The target is a TetR-family regulatory protein from Clostridiaceae: MPKKTFFYLQKEKQDRIIDSAILQFSKVHYNKVTIDSIVEGAKIPKGSFYQYFKNKDDLYEYIFSQIGDEKKEVIENLRKNIGKINFKEYVIMMLQEGQKYEEKDVTLLELKSKFINQCPQELRKKILKNEIAKSYMLLEDIITDYINKGELRKDLKVDKAAYMITSCIISLENYDGVEKFEEIISDILDILINGIK

The starting binder is a nanobody: QVQLVESGGGLVQAGGSLRLSCAASGRTDSIRRMGWFRQAPGKEREFVAVVYLAIGGTDYAHSVKGRFTISRDNAKNTVYLQMNSLKPEDTAVYYCAVSLRLLGPSSFPYWGQGTQVTVSS

Predicted complex (target, then binder):
């Protein structure tokens, strides 16, 4: 995460640093991205990088945090639909909106690909933990809203339900089925909502 | 508000070249990215190219890399798309768009009216 000095920079300089880093991390193998390349692209002195970030991992982590916050904002706008759709429909719509957010931006698709395939395991786990926490909070709130509507059981362990749904979503890339994404999620949600007895 | 005006579309033979322009006006001080999208008949609108105004960095769809070049003027209010080695598959309406956000297609709130590019075989 950035040092406090980063946030005192003029927005234009913040933007140069972030935009340079996004381009490097999207186009270059993670292990080959250098601080020198980032500062050159941002047109800042090499030494000033360390005034703002501890290392390239801090900057990488911050970029994914910002992307996650923007995605969260888009998804939060869906809460207006709570009275109009059921819980299962809401979760599917939330995932569809998240996927749309990512699929039509080439830079974001390349960042995601490199995150999955080239990011060091410890850094990937740290970033996922932070971004997964945002998903837990969103789902806990929505589950609570649907409990209050009477659609979900009052005795539901909300934190565990949010954990199960989030865990299934995160692991979908490892699911070896041929079904469409929406079909897989719908089946999983049906099992979760109805139980296995 | 931001207003966008595209120009430079037309009819060209395969292998030919065109240069598109997009002039931005209005409240341009918040623009982070300017880009080009295209929509062929019966297809969804797709990303073509983007320039990051703060640093001048660029990115491209895989289908146009090496053939198309996005660039900007020094005032950062006009962007260009140089299209070389055009193919019939490049036939589409080309739209200029601006982004006030870091990433994501939902971050392109302002669009031009589009300019037709037709590539004959």
């Amino acid at each position: 995460m950035p040092k406090k000095t980063f946030f005192y920079l003029q927005k234009e300089k913040q933007d140069r640093i972030i935009d340079s880093a996004i381009l490097q991390f999207s186009k270059v193998h993670y292990n080959k991205v250098t601080i020198d390349s980032i500062v050159e692209g941002a047109k800042i002195p090499k030494g000033s990088f360390y005034q703002y970030f501890k290392n390239k991992d801090d900057l990488y982590e911050y970029i994914f945090s910002q992307i996650g916050d923007e995605k969260k904002e888009v998804i939060e706008n869906l809460r207006k639909n709570i009275g109009k759709i059921n819980f299962k429909e809401y979760v599917i719509m939330m995932l569809q909106e998240g996927q749309k957010y990512e699929e039509k931006d080439v830079t974001l698709l390349e960042l995601k690909s490199k995150f999955i395939n080239q990011c060091p395991q410890e850094l990937r786990k740290k970033i996922l933990k932070n971004e997964i926490a945002k998903s837990y909070m969103l789902l806990e709130d929505i589950i609570t809203d649907y409990i209050n509507k009477g659609e979900l059981r009052k005795d539901l362990k909300v934190d565990k339900a949010a954990y199960m749904i989030t865990s299934c979503i995160i692991s979908l890339e490892n699911y070896d089925g041929v079904e469409k994404f929406e079909e897989i999620i719908s089946d999983i949600l049906d099992i979760l909502i109805n139980g296995i007895k | 508000q931001v207003q966008l005006v595209e120009s430079g579309g037309g009819l060209v033979q395969a292998g030919g070249s065109l240069r598109l322009s997009c002039a931005a006006s209005g409240r341009t001080d918040s623009i982070r990215r300017m880009g080009w999208f295209r929509q062929a008949p019966g297809k969804e609108r797709e990303f073509v190219a983007v320039v990051y105004l703060a640093i001048g960095g660029t990115d491209y769809a895989h289908s146009v890399k090496g053939r198309f070049t996005i660039s900007r003027d020094n005032a950062k209010n006009t962007v260009y798309l140089q299209m070389n080695s055009l193919k019939p598959e490049d036939t589409a309406v080309y739209y200029c768009a601006v982004s006030l956000r870091l990433l994501g297609p939902s971050s392109f709130p302002y669009w031009g009216q589009g300019t037709q590019v037709t590539v004959s075989s």

The site is a mostly helical surface of the target. It offers acidic residues (D15, D19, E70, E73 and the loop residue D105) alongside hydrophobic ones (I18, I22, L23, I67, V106 and L108). The nanobody meets it with all three CDR loops and a little framework. Numbering runs sequentially along each chain and follows no antibody scheme.

All structures and binding effects here come from computation, not measurement. Each mutant is made from the reference, the best design so far, and compared with it.

## R32H

The binder's R32, in CDR1, forms salt bridges with the target's D15 and D19, though it also lies near the target's positively charged K11. How would R32H change predicted engagement?

It weakens engagement greatly, and the mutant cannot be placed reliably on the target. Histidine is shorter and mostly uncharged, so it probably cannot hold the two aspartates.

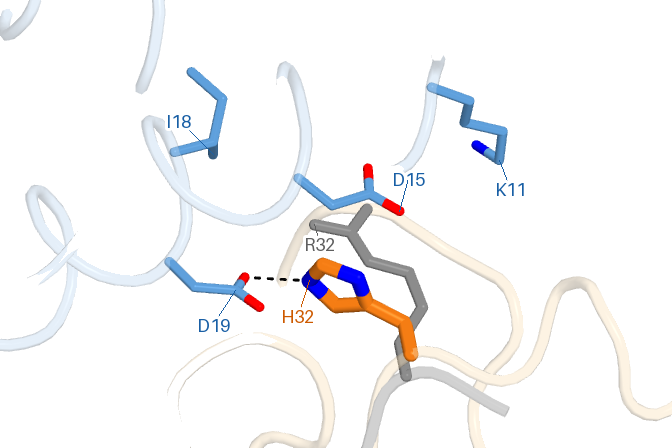
R32H beside the target's K11, D15, I18 and D19, with the old side chain gray, the new one orange and target residues blue. Only one of the repeated predictions is pictured each time, with dashes for its possible hydrogen bonds; a bond that most other predictions lack is treated as absent in the text.

## R101K

In CDR3, the binder's R101 rests against the target's E70 and pairs with E73. Is R101K predicted to be a stronger binder?

Yes, stronger, and it becomes the reference. Lysine keeps both interactions, so the contacts do not explain the gain. Its smaller charged tip may simply fit more easily.

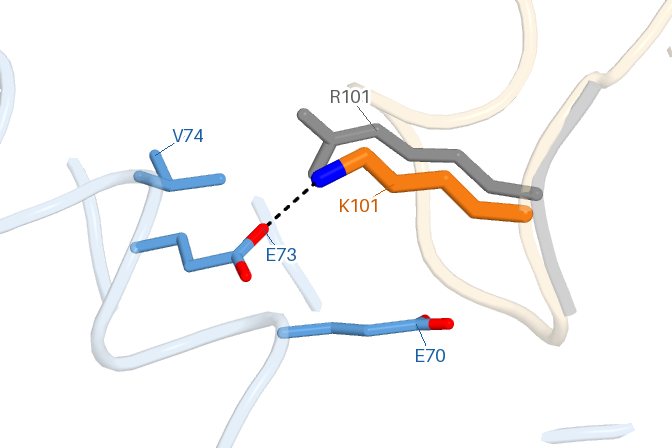
R101K with the target's E70, E73 and V74.

## L100E

The binder's L100, also in CDR3, has no lasting contact with the target. Is L100E bad news for predicted binding?

Yes, it is, and leucine stays. Glutamate makes no lasting contact either, so any cause is presumably indirect. It might disturb the loop or add unwelcome negative charge near an acidic site.

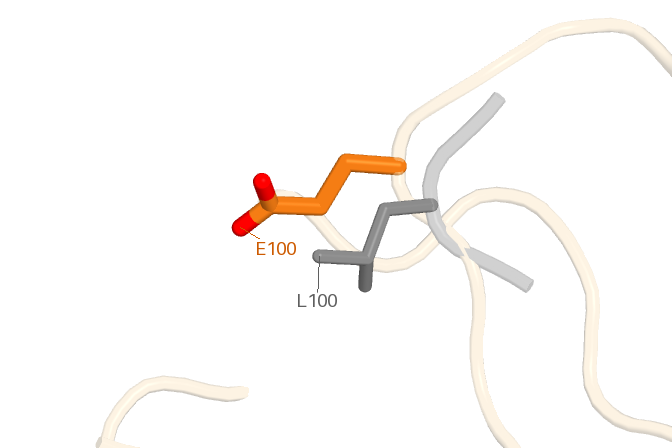
L100E, with no target residue close enough to draw.

## Y52F

The binder's Y52, in CDR2, lies against the target's D19 and L23. What is the likely effect of Y52F?

A gain in binding is predicted, and the substitution joins R101K in the reference. Phenylalanine keeps both contacts and adds the target's I22. Losing the hydroxyl probably lets the ring settle better against this hydrophobic patch.

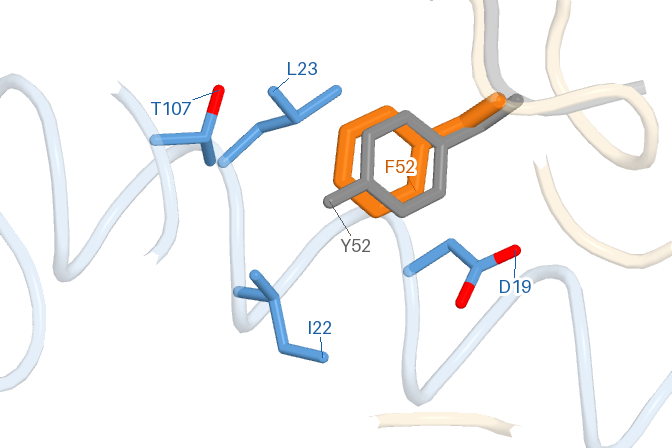
Y52F with the target's D19, I22, L23 and T107.

## D59W

The binder's D59, in CDR2, touches the target's K27 and hydrogen-bonds to T107. What verdict describes the predicted binding consequence of D59W?

Negligible, so the reference keeps aspartate. Tryptophan gives up the hydrogen bond but spreads across the target's S26, K27, V106 and E110. The broader packing may roughly repay the lost polar interaction.

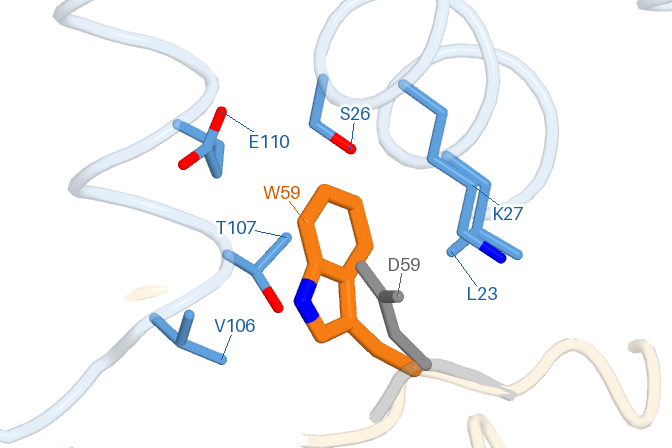
D59W with the target's L23, S26, K27, V106, T107 and E110.

## R33Y

The binder's R33, in CDR1, forms a salt bridge with the target's D105. If you were deciding whether to order R33Y, would you expect it to bind better or worse than the reference?

Far worse, according to the prediction, which finds no dependable bound arrangement. Tyrosine cannot supply a positive charge, which suggests that the pairing with D105 helps anchor the nanobody.

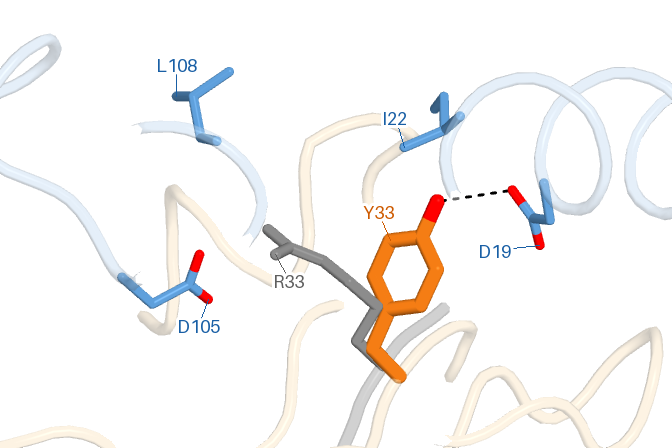
R33Y with the target's D19, I22, D105 and L108.

## R32N

Back at the binder's R32, the partners are still the target's D15 and D19. How would the polar substitution R32N change modelled engagement?

It weakens engagement sharply and leaves the binder's position uncertain. Asparagine can donate hydrogen bonds, but that apparently cannot replace arginine's reach and charge.

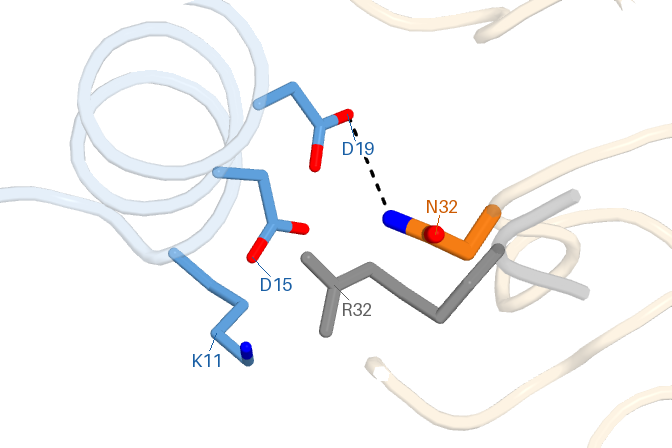
R32N with the target's K11, D15 and D19.

## K101L

The binder's K101 lies along the target's E70 and makes a salt bridge with E73. Does K101L give a stronger binder in the prediction?

No, it binds about as well, and lysine stays. Leucine keeps the contact with E70 and loses the salt bridge, while the binder's S106 gains a hydrogen bond to the target's E97. Either the salt bridge contributes little or the new bond makes up for it.

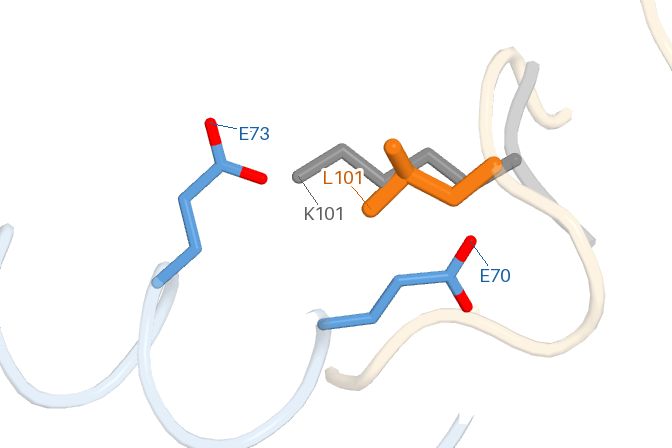
K101L with the target's E70 and E73.

## L103E

The binder's L103, in CDR3, nestles against the target's I67 and L108, and its backbone hydrogen-bonds to the target's E70 and Y101. Would L103E spell trouble for computed binding?

Yes, serious trouble. Glutamate only grazes E70, and the damage spreads: the binder's L102 loses the target's Q66, and the binder's P105 loses the target's Y101. A charge is costly to bury among hydrophobic residues, so this part of the loop probably pulls away.

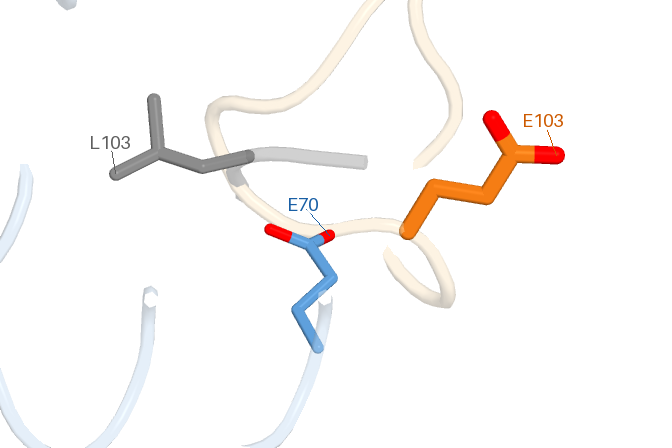
L103E with the target's E70, the old binder overlaid on the new pose.

## D59G

The binder's D59 still meets the target's K27 and hydrogen-bonds to T107. What is D59G likely to do?

A large loss in binding is predicted. Glycine scarcely reaches T107. The binder's L103 also loses its backbone bond to the target's Y101, while the binder's P105 picks up the target's K71. Since tryptophan is tolerated here, the problem is probably the missing side chain or a looser backbone, more than the missing charge.

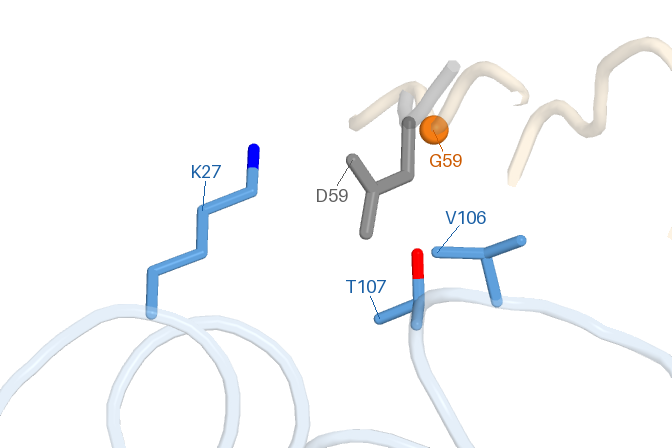
D59G with the target's K27, V106 and T107.

## R32G

R32G removes the binder side chain that bridges the target's D15 and D19 and sits near its K11. What happens to predicted binding?

Collapse, with no trustworthy placement of the binder. Any relief from repulsion by K11 seems far too small to offset losing the salt bridges.

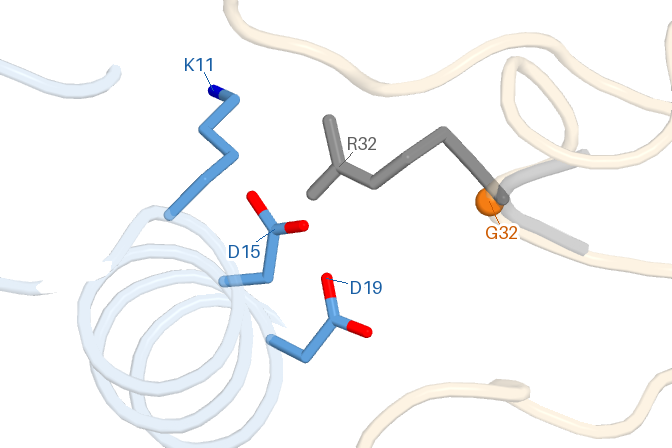
R32G with the target's K11, D15 and D19.

## R32L

Besides its salt bridges, the binder's R32 presses against the target's D15. R32L puts a hydrophobic side chain there. Should you expect better or worse binding if you order it?

Predicted binding is much worse, and again no clear complex emerges. Histidine, asparagine, glycine and leucine differ widely, but all lack arginine's length and dependable positive charge, the likely requirements here.

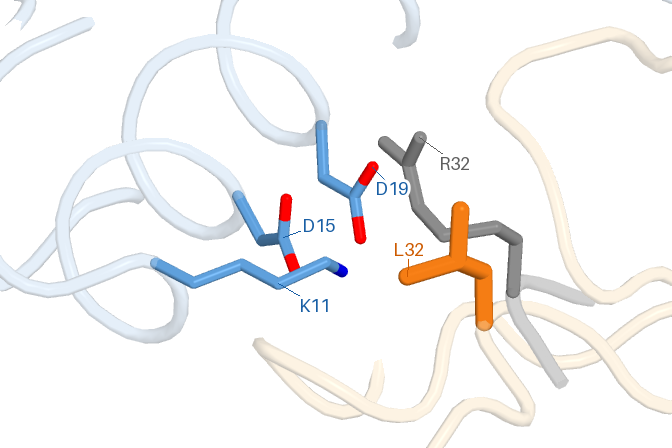
R32L with the target's K11, D15 and D19.

## I55V

The binder's I55, in CDR2, contacts the target's R16, D19, S20 and L23. How would trimming it with I55V alter predicted engagement?

It strengthens engagement, and the reference now carries I55V with Y52F and R101K. Valine keeps R16 and D19 but loses S20 and L23, while the binder's P105 gains the target's E102. The smaller side chain may let the whole nanobody seat better, although the local contacts alone do not explain the gain.

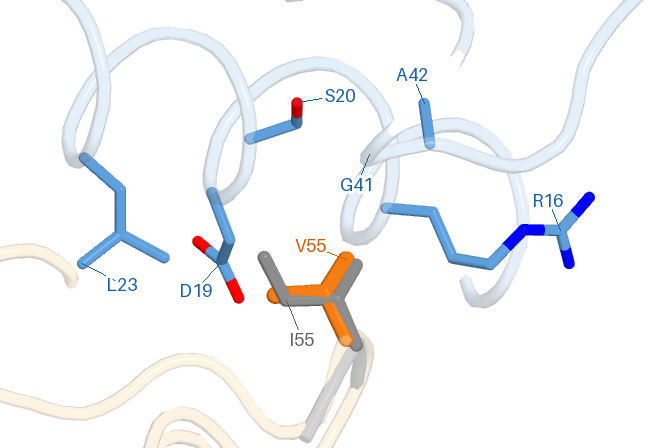
I55V with the target's R16, D19, S20, L23, G41 and A42.

## S106R

The binder's S106, in CDR3, sits against the target's V74. Is S106R expected to bind more strongly?

No, it is predicted to be weaker, and serine stays. Arginine forms a salt bridge with the target's E97 and leans on its Y101, but the loop shifts. The binder's G104 trades its backbone bond to the target's D105 for one to E70, and the binder's P105 moves from the target's E102 toward E70 and K71. The rearrangement apparently costs more than the salt bridge earns.

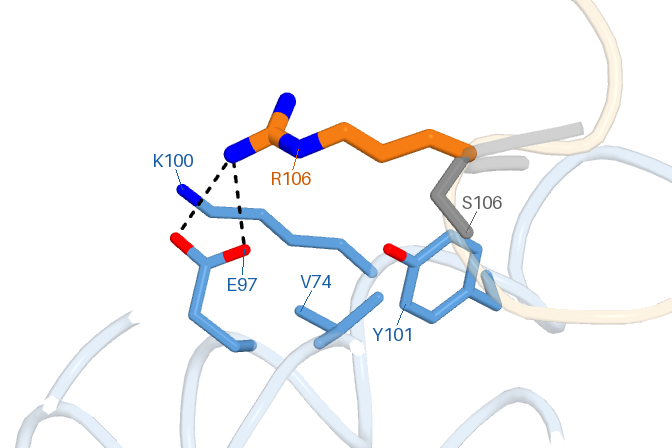
S106R with the target's V74, E97, K100 and Y101.

## P105R

The binder's P105, in CDR3, fits against the target's K100, Y101 and E102. Is P105R bad news for modelled binding?

Yes, very bad news. Arginine touches the target's V74 and Y101 but loses K100 and E102. Proline's compact ring probably both fits this surface and holds the loop in shape, which a long, flexible side chain cannot do.

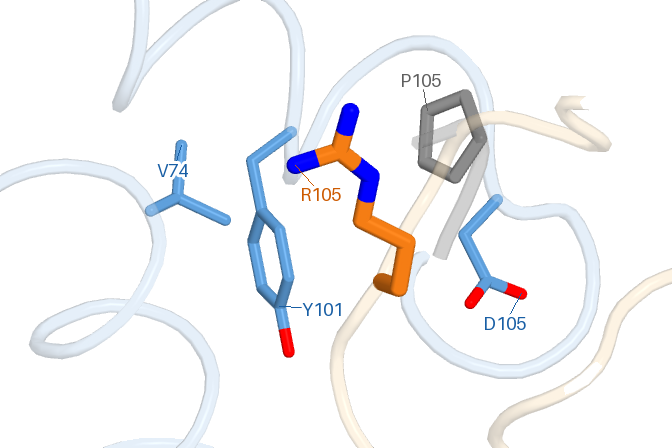
P105R with the target's V74, Y101 and D105, the old binder overlaid on the new pose.

## G104R

The binder's G104, in CDR3, makes a backbone hydrogen bond to the target's D105. What effect is G104R likely to have?

A large drop in binding is predicted. The backbone now bonds to the target's E70 instead. The binder's L103 loses the target's T107, and the binder's S106 loses the target's V74. This turn probably needs glycine's small size or its freedom to bend.

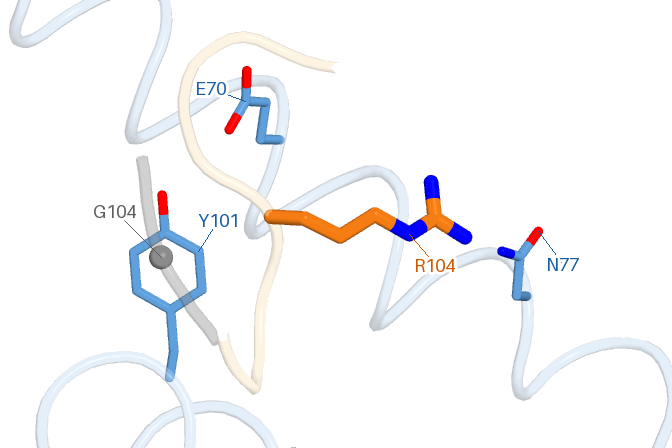
G104R with the target's E70, N77 and Y101, the old binder overlaid on the new pose.

## What this target wants

The best design combines Y52F, I55V and R101K. It is predicted to bind far better than the starting nanobody, with a confidently modelled interface.

Its sequence is: QVQLVESGGGLVQAGGSLRLSCAASGRTDSIRRMGWFRQAPGKEREFVAVVFLAVGGTDYAHSVKGRFTISRDNAKNTVYLQMNSLKPEDTAVYYCAVSLKLLGPSSFPYWGQGTQVTVSS

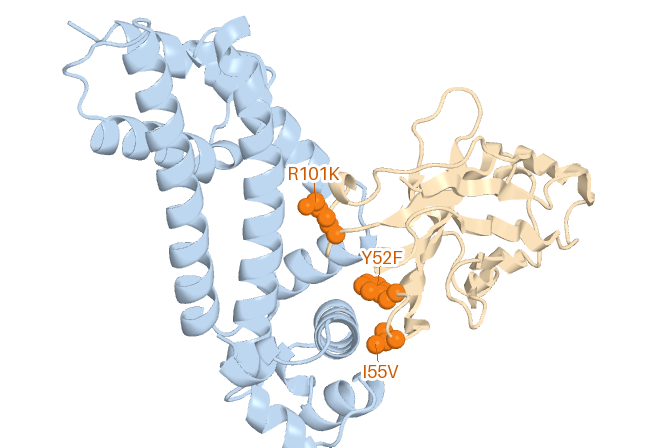
The whole final complex, with the target pale blue, the binder pale orange and the side chains that differ from the start as orange spheres.

The predictions favor keeping both CDR1 arginines: R32 facing the target's D15 and D19, and R33 facing its D105. Every replacement tried at either position brings a large predicted loss, though lysine is untested.

In CDR2, they favor modest hydrophobic side chains: phenylalanine at 52 against the target's I22 and L23, and valine at 55 beside its R16 and D19. Binder position 59 accepts aspartate or tryptophan but not glycine.

In CDR3, they favor keeping L103 against the target's I22, I67 and L108, followed by G104, P105 and the small S106. The binder's L102 shares that hydrophobic patch but is never varied. At binder position 101, lysine is preferred to arginine, and leucine does about as well as lysine.

The predictions argue against glutamate at binder positions 100 and 103, and against arginine at 104, 105 or 106. Although the site is acidic, added positive charge does not help in those places, where preserving the loop's fit appears to matter more.